A nanobody against primosomal replication protein N

The target is primosomal replication protein N from Pseudomonadota, a protein that helps bacteria restart stalled DNA replication.

Target sequence: MNCITLSGKLVERKALRYTPAGVAVSEGWLQHSSSQIESGVERLVEVEIAVVALGENARWLQAAPLGGAVKLTGFLAAKSRNSKAPVLHVNTLEFLEGNENGSILQEEG

Starting nanobody, the binder: DVQLVESGGGLVQPGGSLRLSCAASESIIRKYPMAWYRQGPGEQRELVAVINLDGFTAYADSVKGRFTISRDNAKNMVYLLMSNLRPEDTAVYYCNRVGRGPWGQGTQVTVSS

Folding the sequences together gives this model.
């Protein structure tokens, strides 16, 4: 199973591009922060990850405001065959209501 | 106080057209990307169309080519022009700023064959 759910702020986005087959591609960076329990210890976690979306999701990602909070689901893949850098390939994208840090702990209503 | 009022829904035959309207405050329309969502019976609310501040528009694949979102900042209005309507477009349609509650009452669109 390779199923990732991650929320954060969309801090960077490249211009929309198209494959030779005409499929829209949008690439960006998601900045995540949260508080996690690890071995009984609460830790602040911060991470930035490359994201890529195709088709409909590429257009949603392109429409998203920079600095805006989103919730993504998808799968991890390597950036290239010779890289260990992961990229999150988007299956679903949800725009989140206006929390300041992309944290879901502050969302009410 | 968020002031979002959806209107323009109704009963229409397949292949017909409707224009939905959303009256919103100037402080919302000029500051946020605006979106139309819809929710069919027993379904989750889904994103249909978005228009961002610089005029970029995006659509769900199910409505692309048939629906057009637009914005009139002078009138503080957001529109959804729906054409070639199908029974599966039957839903309550909601206007809102992207990712932001609260939700209005919505406007019912029923496409009946």
């Amino acid at each position: 199973m390779n199923c990732i759910t991650l929320s954060g702020k969309l801090v960077e986005r490249k211009a929309l591009r198209y494959t030779p087959a005409g499929v829209a591609v949008s690439e960006g960076w998601l900045q995540h922060s949260s508080s996690q329990i690890e071995s009984g210890v609460e830790r602040l976690v911060e991470v930035e990850i490359a994201v890529v979306a195709l088709g409909e999701n590429a257009r949603w990602l392109q429409a998203a405001p920079l600095g805006g909070a989103v919730k993504l689901t998808g799968f991890l893949a390597a950036k290239s065959r010779n890289s260990k850098a992961p990229v999150l390939h988007v299956n679903t994208l949800e725009f989140l209501e206006g929390n300041e840090n992309g944290s879901i702990l502050q969302e009410e209503g | 106080d968020v002031q979002l009022v959806e209107s323009g829904g109704g009963l229409v035959q397949p292949g017909g057209s409707l224009r939905l309207s959303c009256a919103a405050s100037e402080s919302i329309i000029r500051k946020y990307p605006m979106a139309w969502y819809r929710q069919g019976p027993g379904e989750q609310r889904e994103l249909v169309a978005v228009i961002n501040l610089d005029g970029f528009t995006a659509y769900a694949d199910s409505v692309k080519g048939r629906f057009t979102i637009s914005r009139d900042n002078a009138k503080n209005m957001v529109y959804l022009l729906m054409s070639n309507l199908r029974p599966e477009d039957t839903a309550v349609y909601y206007c809102n700023r992207v990712g932001r509650g609260p939700w209005g009452q919505g406007t019912q669109v029923t496409v009946s064959s």

Residues are numbered sequentially along each chain, not by an antibody scheme. All structures and effects described here come from computation, and none has been measured.

The starting design lies against a helical stretch of the target and a neighbouring strand. From the binder's CDR2, Val50 touches target Trp60 and Ala63, Phe56 covers Gln62 and Ala63, and Ala58 meets Arg59 and Trp60. In the framework, Leu47 and Ala60 also rest on target Trp60, with Leu47 reaching Phe95. Binder Asp61 forms a salt bridge with target Arg59 and a backbone hydrogen bond to Glu56, although it lies near that residue's like charge, as binder Lys64 does near Arg59. Pro33 in CDR1 meets target Pro65, and Val98 in CDR3 meets target Phe95. This design is the first lead, and each mutant is made from the current lead and compared with it.

1. The first replacement is Gly101 to Phe, in CDR3, where the glycine only grazes target Glu97. It is expected to make little difference. The ring does lie against Glu97, but covering a flexible, charged side chain probably earns little.

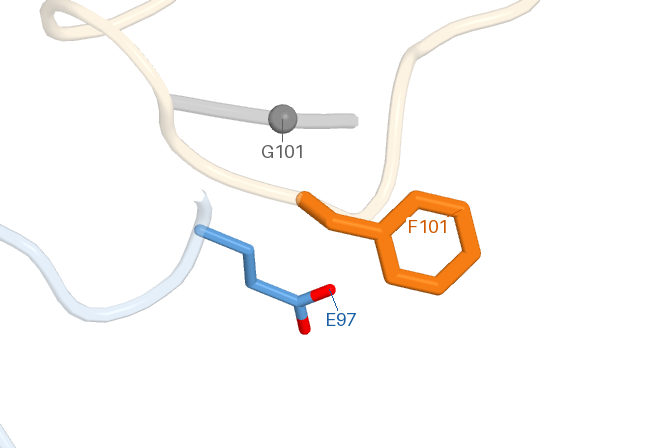
Gly101 to Phe beside target Glu97, with the old side chain gray, the new one orange and target residues blue. Each close-up shows one of several predicted models, with close polar atoms joined by dashes; the description keeps to bonds found in a majority of the models.

2. Phe56, the CDR2 ring over target Gln62 and Ala63, goes to Asp. This is expected to hurt greatly, and the mutant has no reliable placement on the target. A short carboxylate presumably cannot replace the ring's nonpolar surface and is costly to withdraw from water.

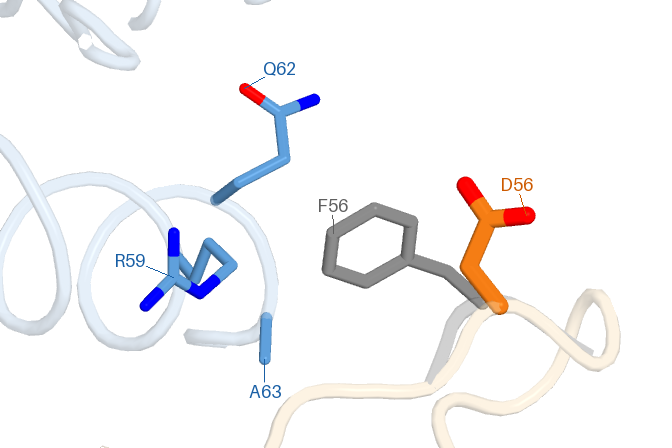
Phe56 to Asp, overlaid on the earlier pose, with target Arg59, Gln62 and Ala63.

3. Arg100 to Lys alters a CDR3 residue at the fringe of target Glu97. No real change is expected. Lysine keeps both the positive charge and the marginal contact, which suggests that the guanidinium group has no special role.

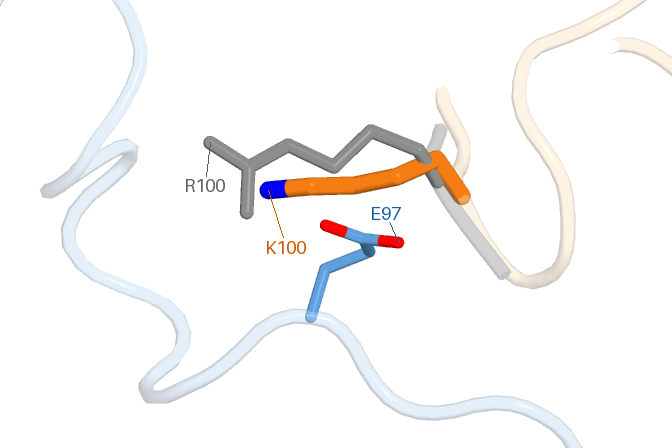
Arg100 to Lys near target Glu97, with the old binder overlaid on the new pose.

4. Phe56 to Pro takes the aromatic ring away from target Gln62 and Ala63. A heavy penalty is expected. The model finds no convincing pose, perhaps because proline has little reach and also constrains the CDR2 backbone.

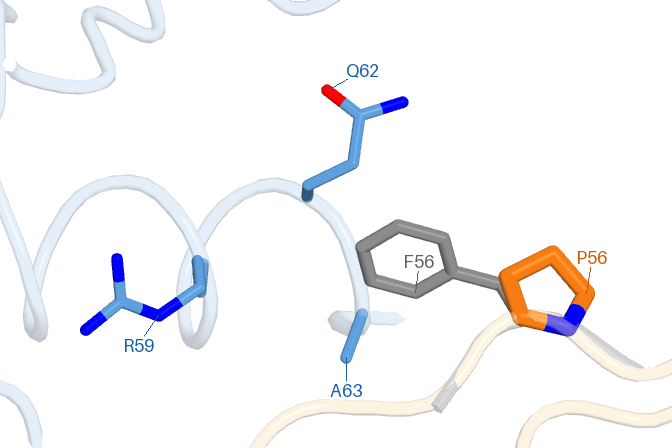
Phe56 to Pro, overlaid on the earlier pose, with target Arg59, Gln62 and Ala63.

5. This mutant combines Val50 to Pro, Tyr59 to Thr and Gly99 to Leu. The valine sits on target Trp60 and Ala63, the tyrosine skims Glu56, Arg59 and Trp60, and the glycine skims Phe95, Leu96 and Glu97. Together they are expected to hurt, and the binding mode becomes uncertain. Proline may disturb the strand that carries position 50, but the three effects cannot be separated.

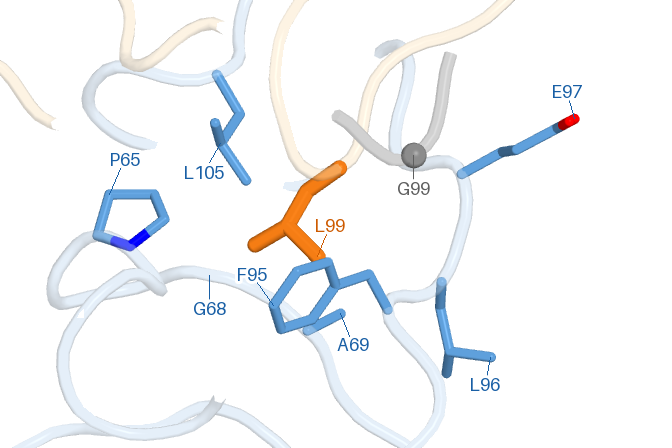
Gly99 to Leu among target residues including Pro65, Phe95, Leu96 and Glu97.

6. Gly99, in faint contact with target residues Phe95 to Glu97, is replaced by Val. The expected effect is neutral. Valine settles against Glu97, so there appears to be room for a side chain here, though little reward for a small nonpolar one.

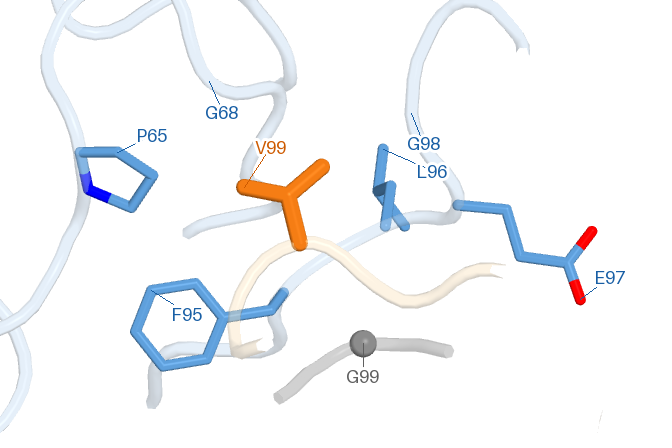
Gly99 to Val with target Phe95, Leu96, Glu97 and Gly98.

7. Three CDR3 residues change: Gly99 to Asn, Arg100 to Tyr and Gly101 to Lys. All three originals brush target Glu97, and Gly99 also brushes Phe95 and Leu96. The set is expected neither to help nor to hurt. Binder Asn99 touches target Gly68 and hydrogen-bonds to the backbone of Ala69 and Leu96, while Lys101 leans on Glu97 and Tyr100 stays peripheral. The new bonds may only repay the loss of bonds to water.

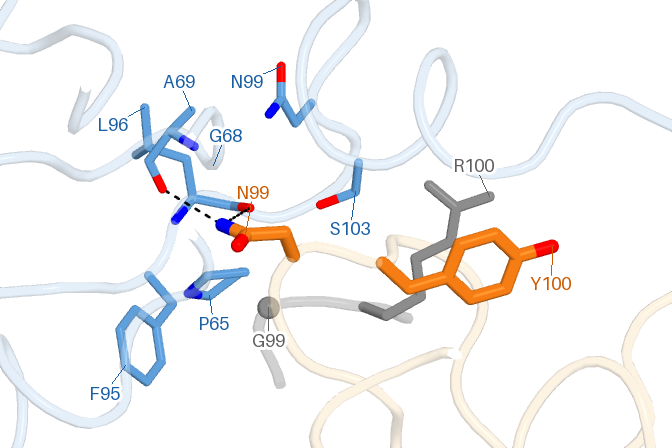
Gly99 to Asn and Arg100 to Tyr, with target Gly68, Ala69, Phe95 and Leu96.

8. Asn52 to Phe enlarges a CDR2 residue that lightly touches target Gln62 and Ala63. The replacement is expected to hurt. No dependable pose emerges, and a plausible reason is that a second ring crowds the stretch of helix already covered by binder Phe56.

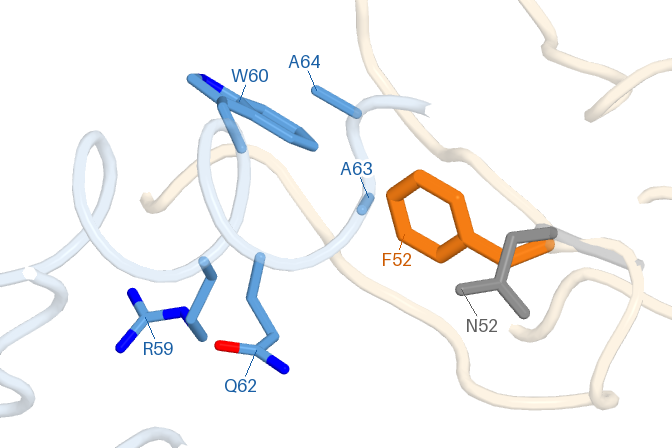
Asn52 to Phe, overlaid on the earlier pose, with target Trp60, Gln62 and Ala63.

9. Val50 to Thr, Ala58 to Trp and Gly99 to Asn are made together. Val50 and Ala58 share target Trp60 and reach Ala63 and Arg59 respectively, while Gly99 lies loosely by Phe95 to Glu97. The combination is expected to hurt badly and leaves the pose unresolved. Since Asn99 is tolerated in mutant 7, suspicion falls on the bulky indole at 58, the hydroxyl at 50, or both.

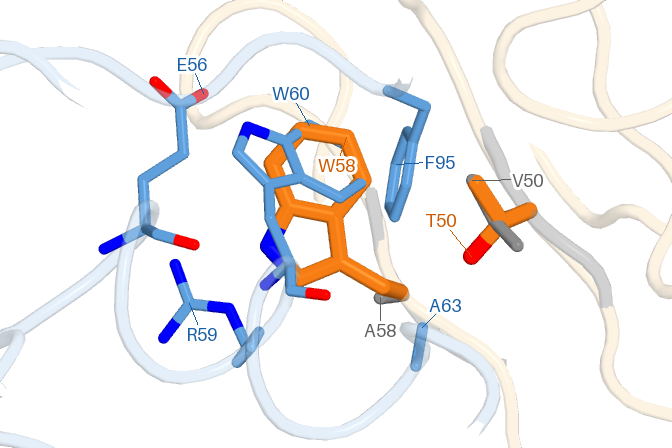
Ala58 to Trp and Val50 to Thr, overlaid on the earlier pose, with target Arg59, Trp60 and Ala63.

10. Val50 to Asp and Val98 to Asp accompany Arg100 to Lys. The first valine contacts target Trp60 and Ala63, the second contacts Phe95, and the arginine just reaches Glu97. A loss is expected, with no trustworthy arrangement of the complex. Lys100 is harmless alone, so the likely cause is the charge brought against the target's aromatic rings by one or both aspartates.

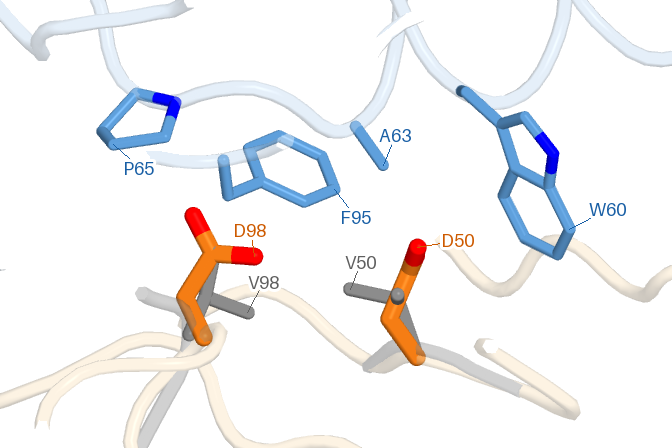
Val50 to Asp and Val98 to Asp, overlaid on the earlier pose, with target Trp60, Ala63, Pro65 and Phe95.

11. Phe56 to Met exchanges the ring on target Gln62 and Ala63 for a flexible nonpolar chain. This is expected to hurt severely, and the binder cannot be placed with confidence. Hydrophobicity alone seems insufficient here, and shape or rigidity probably matters too.

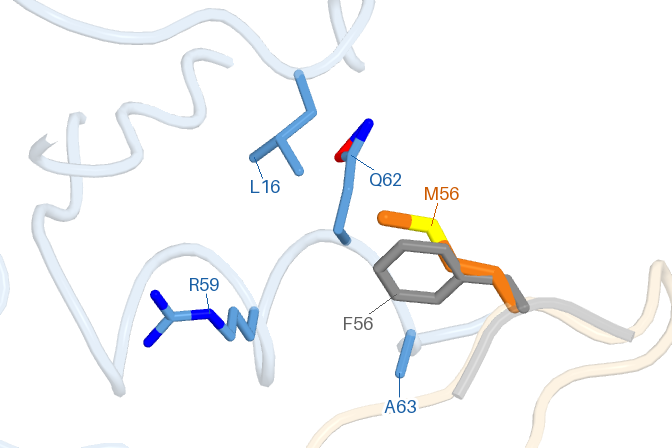
Phe56 to Met with target Leu16, Arg59, Gln62 and Ala63.

12. The replacements are Phe56 to Asn, Arg100 to Asn and Gly101 to Asn. The ring lies on target Gln62 and Ala63, and the other two residues hardly reach Glu97. The expected harm is large, and no clear pose is found. Positions 100 and 101 accept other replacements, so the polar amide at 56 is the likeliest cause, though it is not tested alone.

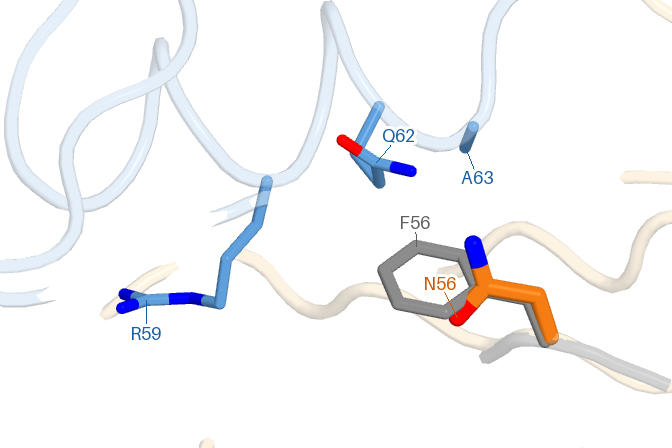
Phe56 to Asn, overlaid on the earlier pose, with target Arg59, Gln62 and Ala63.

13. Gly101 to Leu adds a branched side chain where the binder passes lightly by target Glu97. The mutant is expected to match the current lead. Both Leu101 and its neighbour Arg100 now press on Glu97, yet, as with Phe101, added contact at this edge seems to count for little.

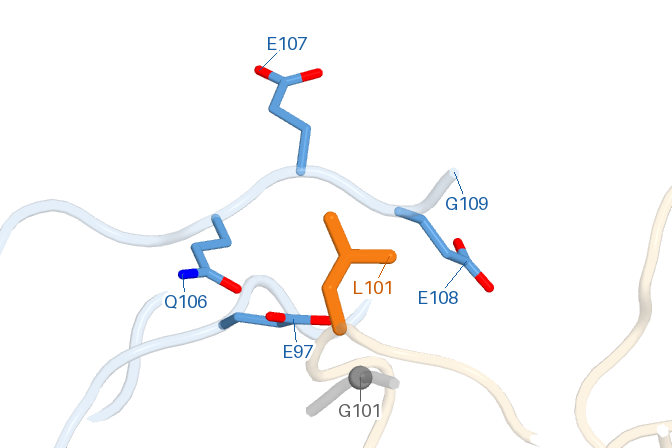
Gly101 to Leu with target Glu97 and the tail from Gln106 to Gly109.

14. Val50 to Ala, Phe56 to Tyr and Arg100 to Gly are combined. The first two originals cover target Trp60, Gln62 and Ala63 between them, and the third is barely within reach of Glu97. These replacements are expected to hurt, leaving the placement in doubt. Alanine may leave a gap over Trp60, or the tyrosine hydroxyl may fit poorly, but no replacement can be singled out.

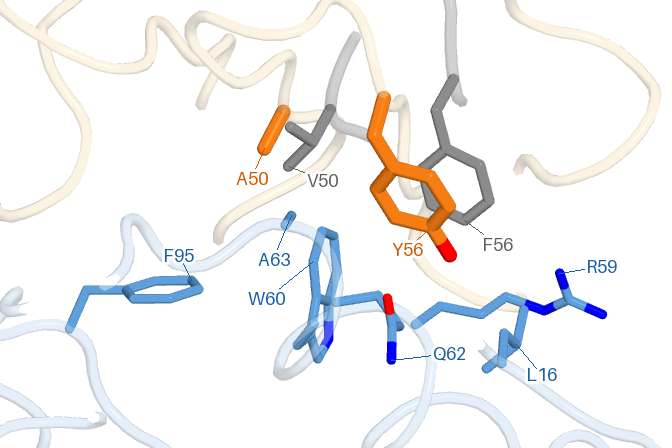
Phe56 to Tyr and Val50 to Ala, with target Leu16, Trp60, Gln62 and Ala63.

15. Pro33 to Thr joins Gly99 to Asn and Gly101 to Phe. The CDR1 proline rests on target Pro65, both glycines graze Glu97, and Gly99 also grazes Phe95 and Leu96. The trio is expected to help greatly, and this mutant becomes the current lead. The binder shifts: Thr33 keeps target Pro65, Asn99 lies against Leu96 and hydrogen-bonds to the backbone of Phe95 and Leu96, and Phe101 has no lasting contact. Binder Val50 trades Ala63 for Phe95, and Asn52 gains Ala63 and a bond to the Gln62 backbone. Binder Ala58 leaves Arg59, and Ala60 leaves Trp60. Asn99 and Phe101 each appear in an earlier neutral mutant, so Thr33 or the combination may permit a better seating, but the credit cannot be assigned.

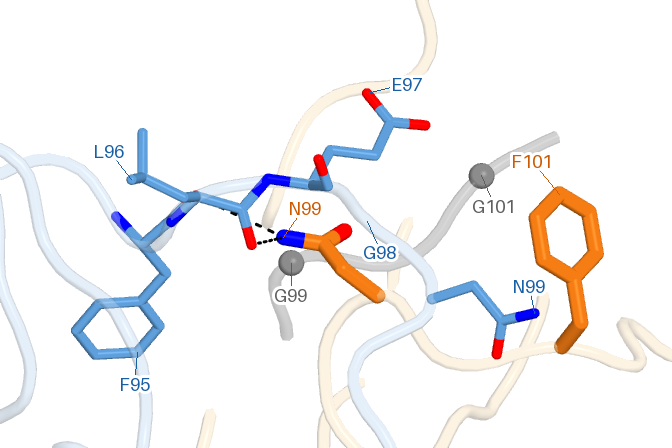
Gly99 to Asn and Gly101 to Phe, with the target segment from Phe95 to Asn99.

16. Pro102 to Ser changes a CDR3 residue that makes no sustained contact with the target. It is expected to help a great deal, and the mutant takes over as the current lead. Serine makes no steady contact either, but the pose moves again. Binder Val50 regains target Ala63, Ala58 regains Arg59, and Asp61 lies against Glu56. Lost are the hydrogen bonds from binder Asn52 to Gln62 and from binder Asn99 to Phe95, along with a salt bridge from binder Lys64 to Glu56. These exchanges do not readily explain the gain; removing proline may let CDR3 settle more comfortably.

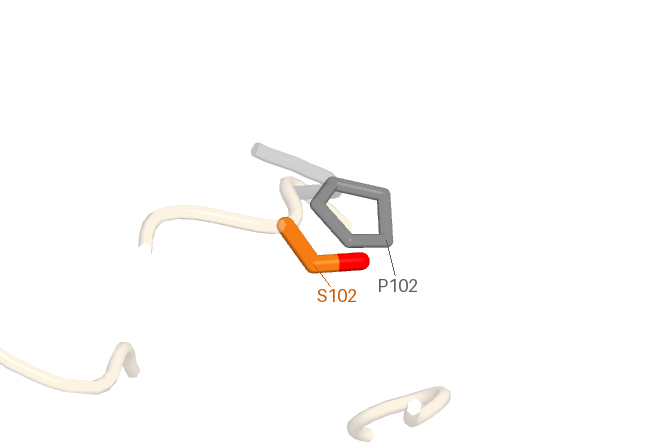
Pro102 to Ser, with the old binder overlaid on the new pose and no target residue close enough to draw.

17. Phe56 to Ile, Asn99 to Arg and Phe101 to Arg are introduced together. In the current lead, Phe56 spans target Leu16, Arg59, Gln62 and Ala63. Binder Asn99 touches Gly68, bonds to the backbone of Ala69 and Leu96, and pairs its own backbone with that of Gly98. Phe101 now covers Phe95, Leu96 and Glu97, with a backbone hydrogen bond to the last. The mutant is expected to suffer greatly, and no credible pose remains. Long, charged arginines probably cannot reproduce these close fits, and β-branched isoleucine may sit poorly on the helix, but their shares are unknown.

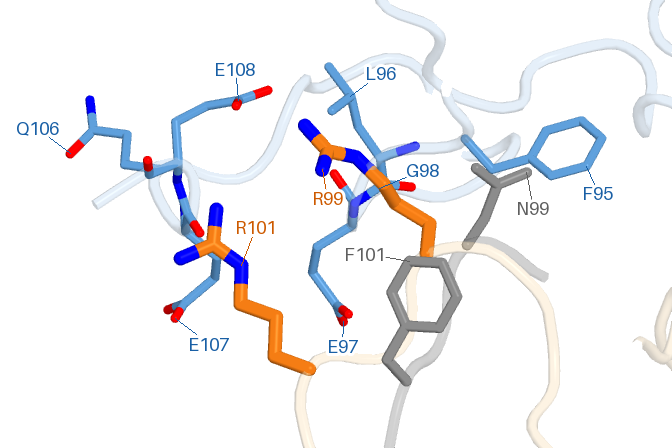
Asn99 to Arg and Phe101 to Arg, overlaid on the earlier pose, with target Phe95, Leu96, Glu97 and Gly98.

18. Phe56, on target Leu16, Arg59, Gln62 and Ala63, is replaced by Leu. Essentially no change is expected, and the current lead stands. Leucine gives up Leu16 but keeps the three helix residues, while binder Lys64 takes over from Asp61 in lying against Glu56. Like phenylalanine, leucine is nonpolar and branches at its γ carbon, which may be why it serves where methionine does not. The newer lead may also be more forgiving.

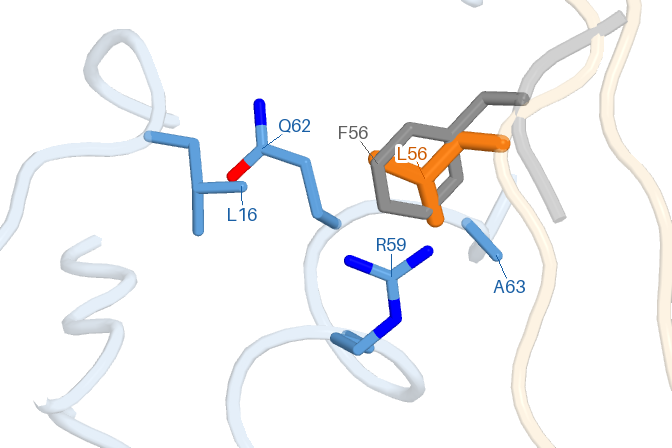
Phe56 to Leu with target Leu16, Arg59, Gln62 and Ala63.

The best design is mutant 16, which carries Pro33 to Thr, Gly99 to Asn, Gly101 to Phe and Pro102 to Ser. It is predicted to bind far better than the starting design, through a confidently modelled interface.

Final sequence: DVQLVESGGGLVQPGGSLRLSCAASESIIRKYTMAWYRQGPGEQRELVAVINLDGFTAYADSVKGRFTISRDNAKNMVYLLMSNLRPEDTAVYYCNRVNRFSWGQGTQVTVSS

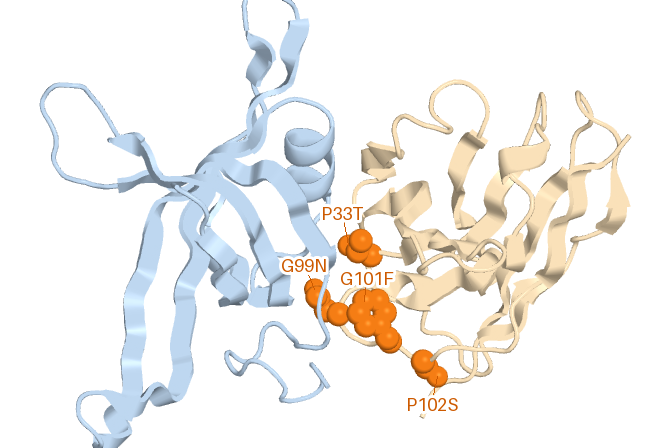
The final complex, with the target pale blue, the binder pale orange and side chains that differ from the start as orange spheres.

Against this target, the predictions favor nonpolar cover for Trp60, Ala63, Pro65 and Phe95, supplied by binder Leu47, Val50, Ala58 and Val98, with Thr33 also on Pro65. Binder position 56 is best served by Phe, or by Leu in the final background, lying across target Arg59, Gln62 and Ala63. Polar anchors flank this core: the backbones of binder Thr57 and Asp61 bond to target Arg59 and Glu56, and the amide of binder Asn99 reaches the backbone of Ala69 and Leu96. Phe101 covers target Phe95 to Glu97 in the final pose, and Ser is preferred to Pro at 102, apparently through an effect on the loop.

The predictions disfavor Asp, Pro or Met at binder position 56 and Phe at 52. Less certainly, since these occur only in combinations, they disfavor losing the valines at 50 and 98, adding bulk at 58, placing Asn, Tyr or Ile at 56, and placing Arg at 99 and 101. Extra contact with target Glu97 alone is expected to bring nothing, whereas both large predicted gains come with a change in how the whole binder sits.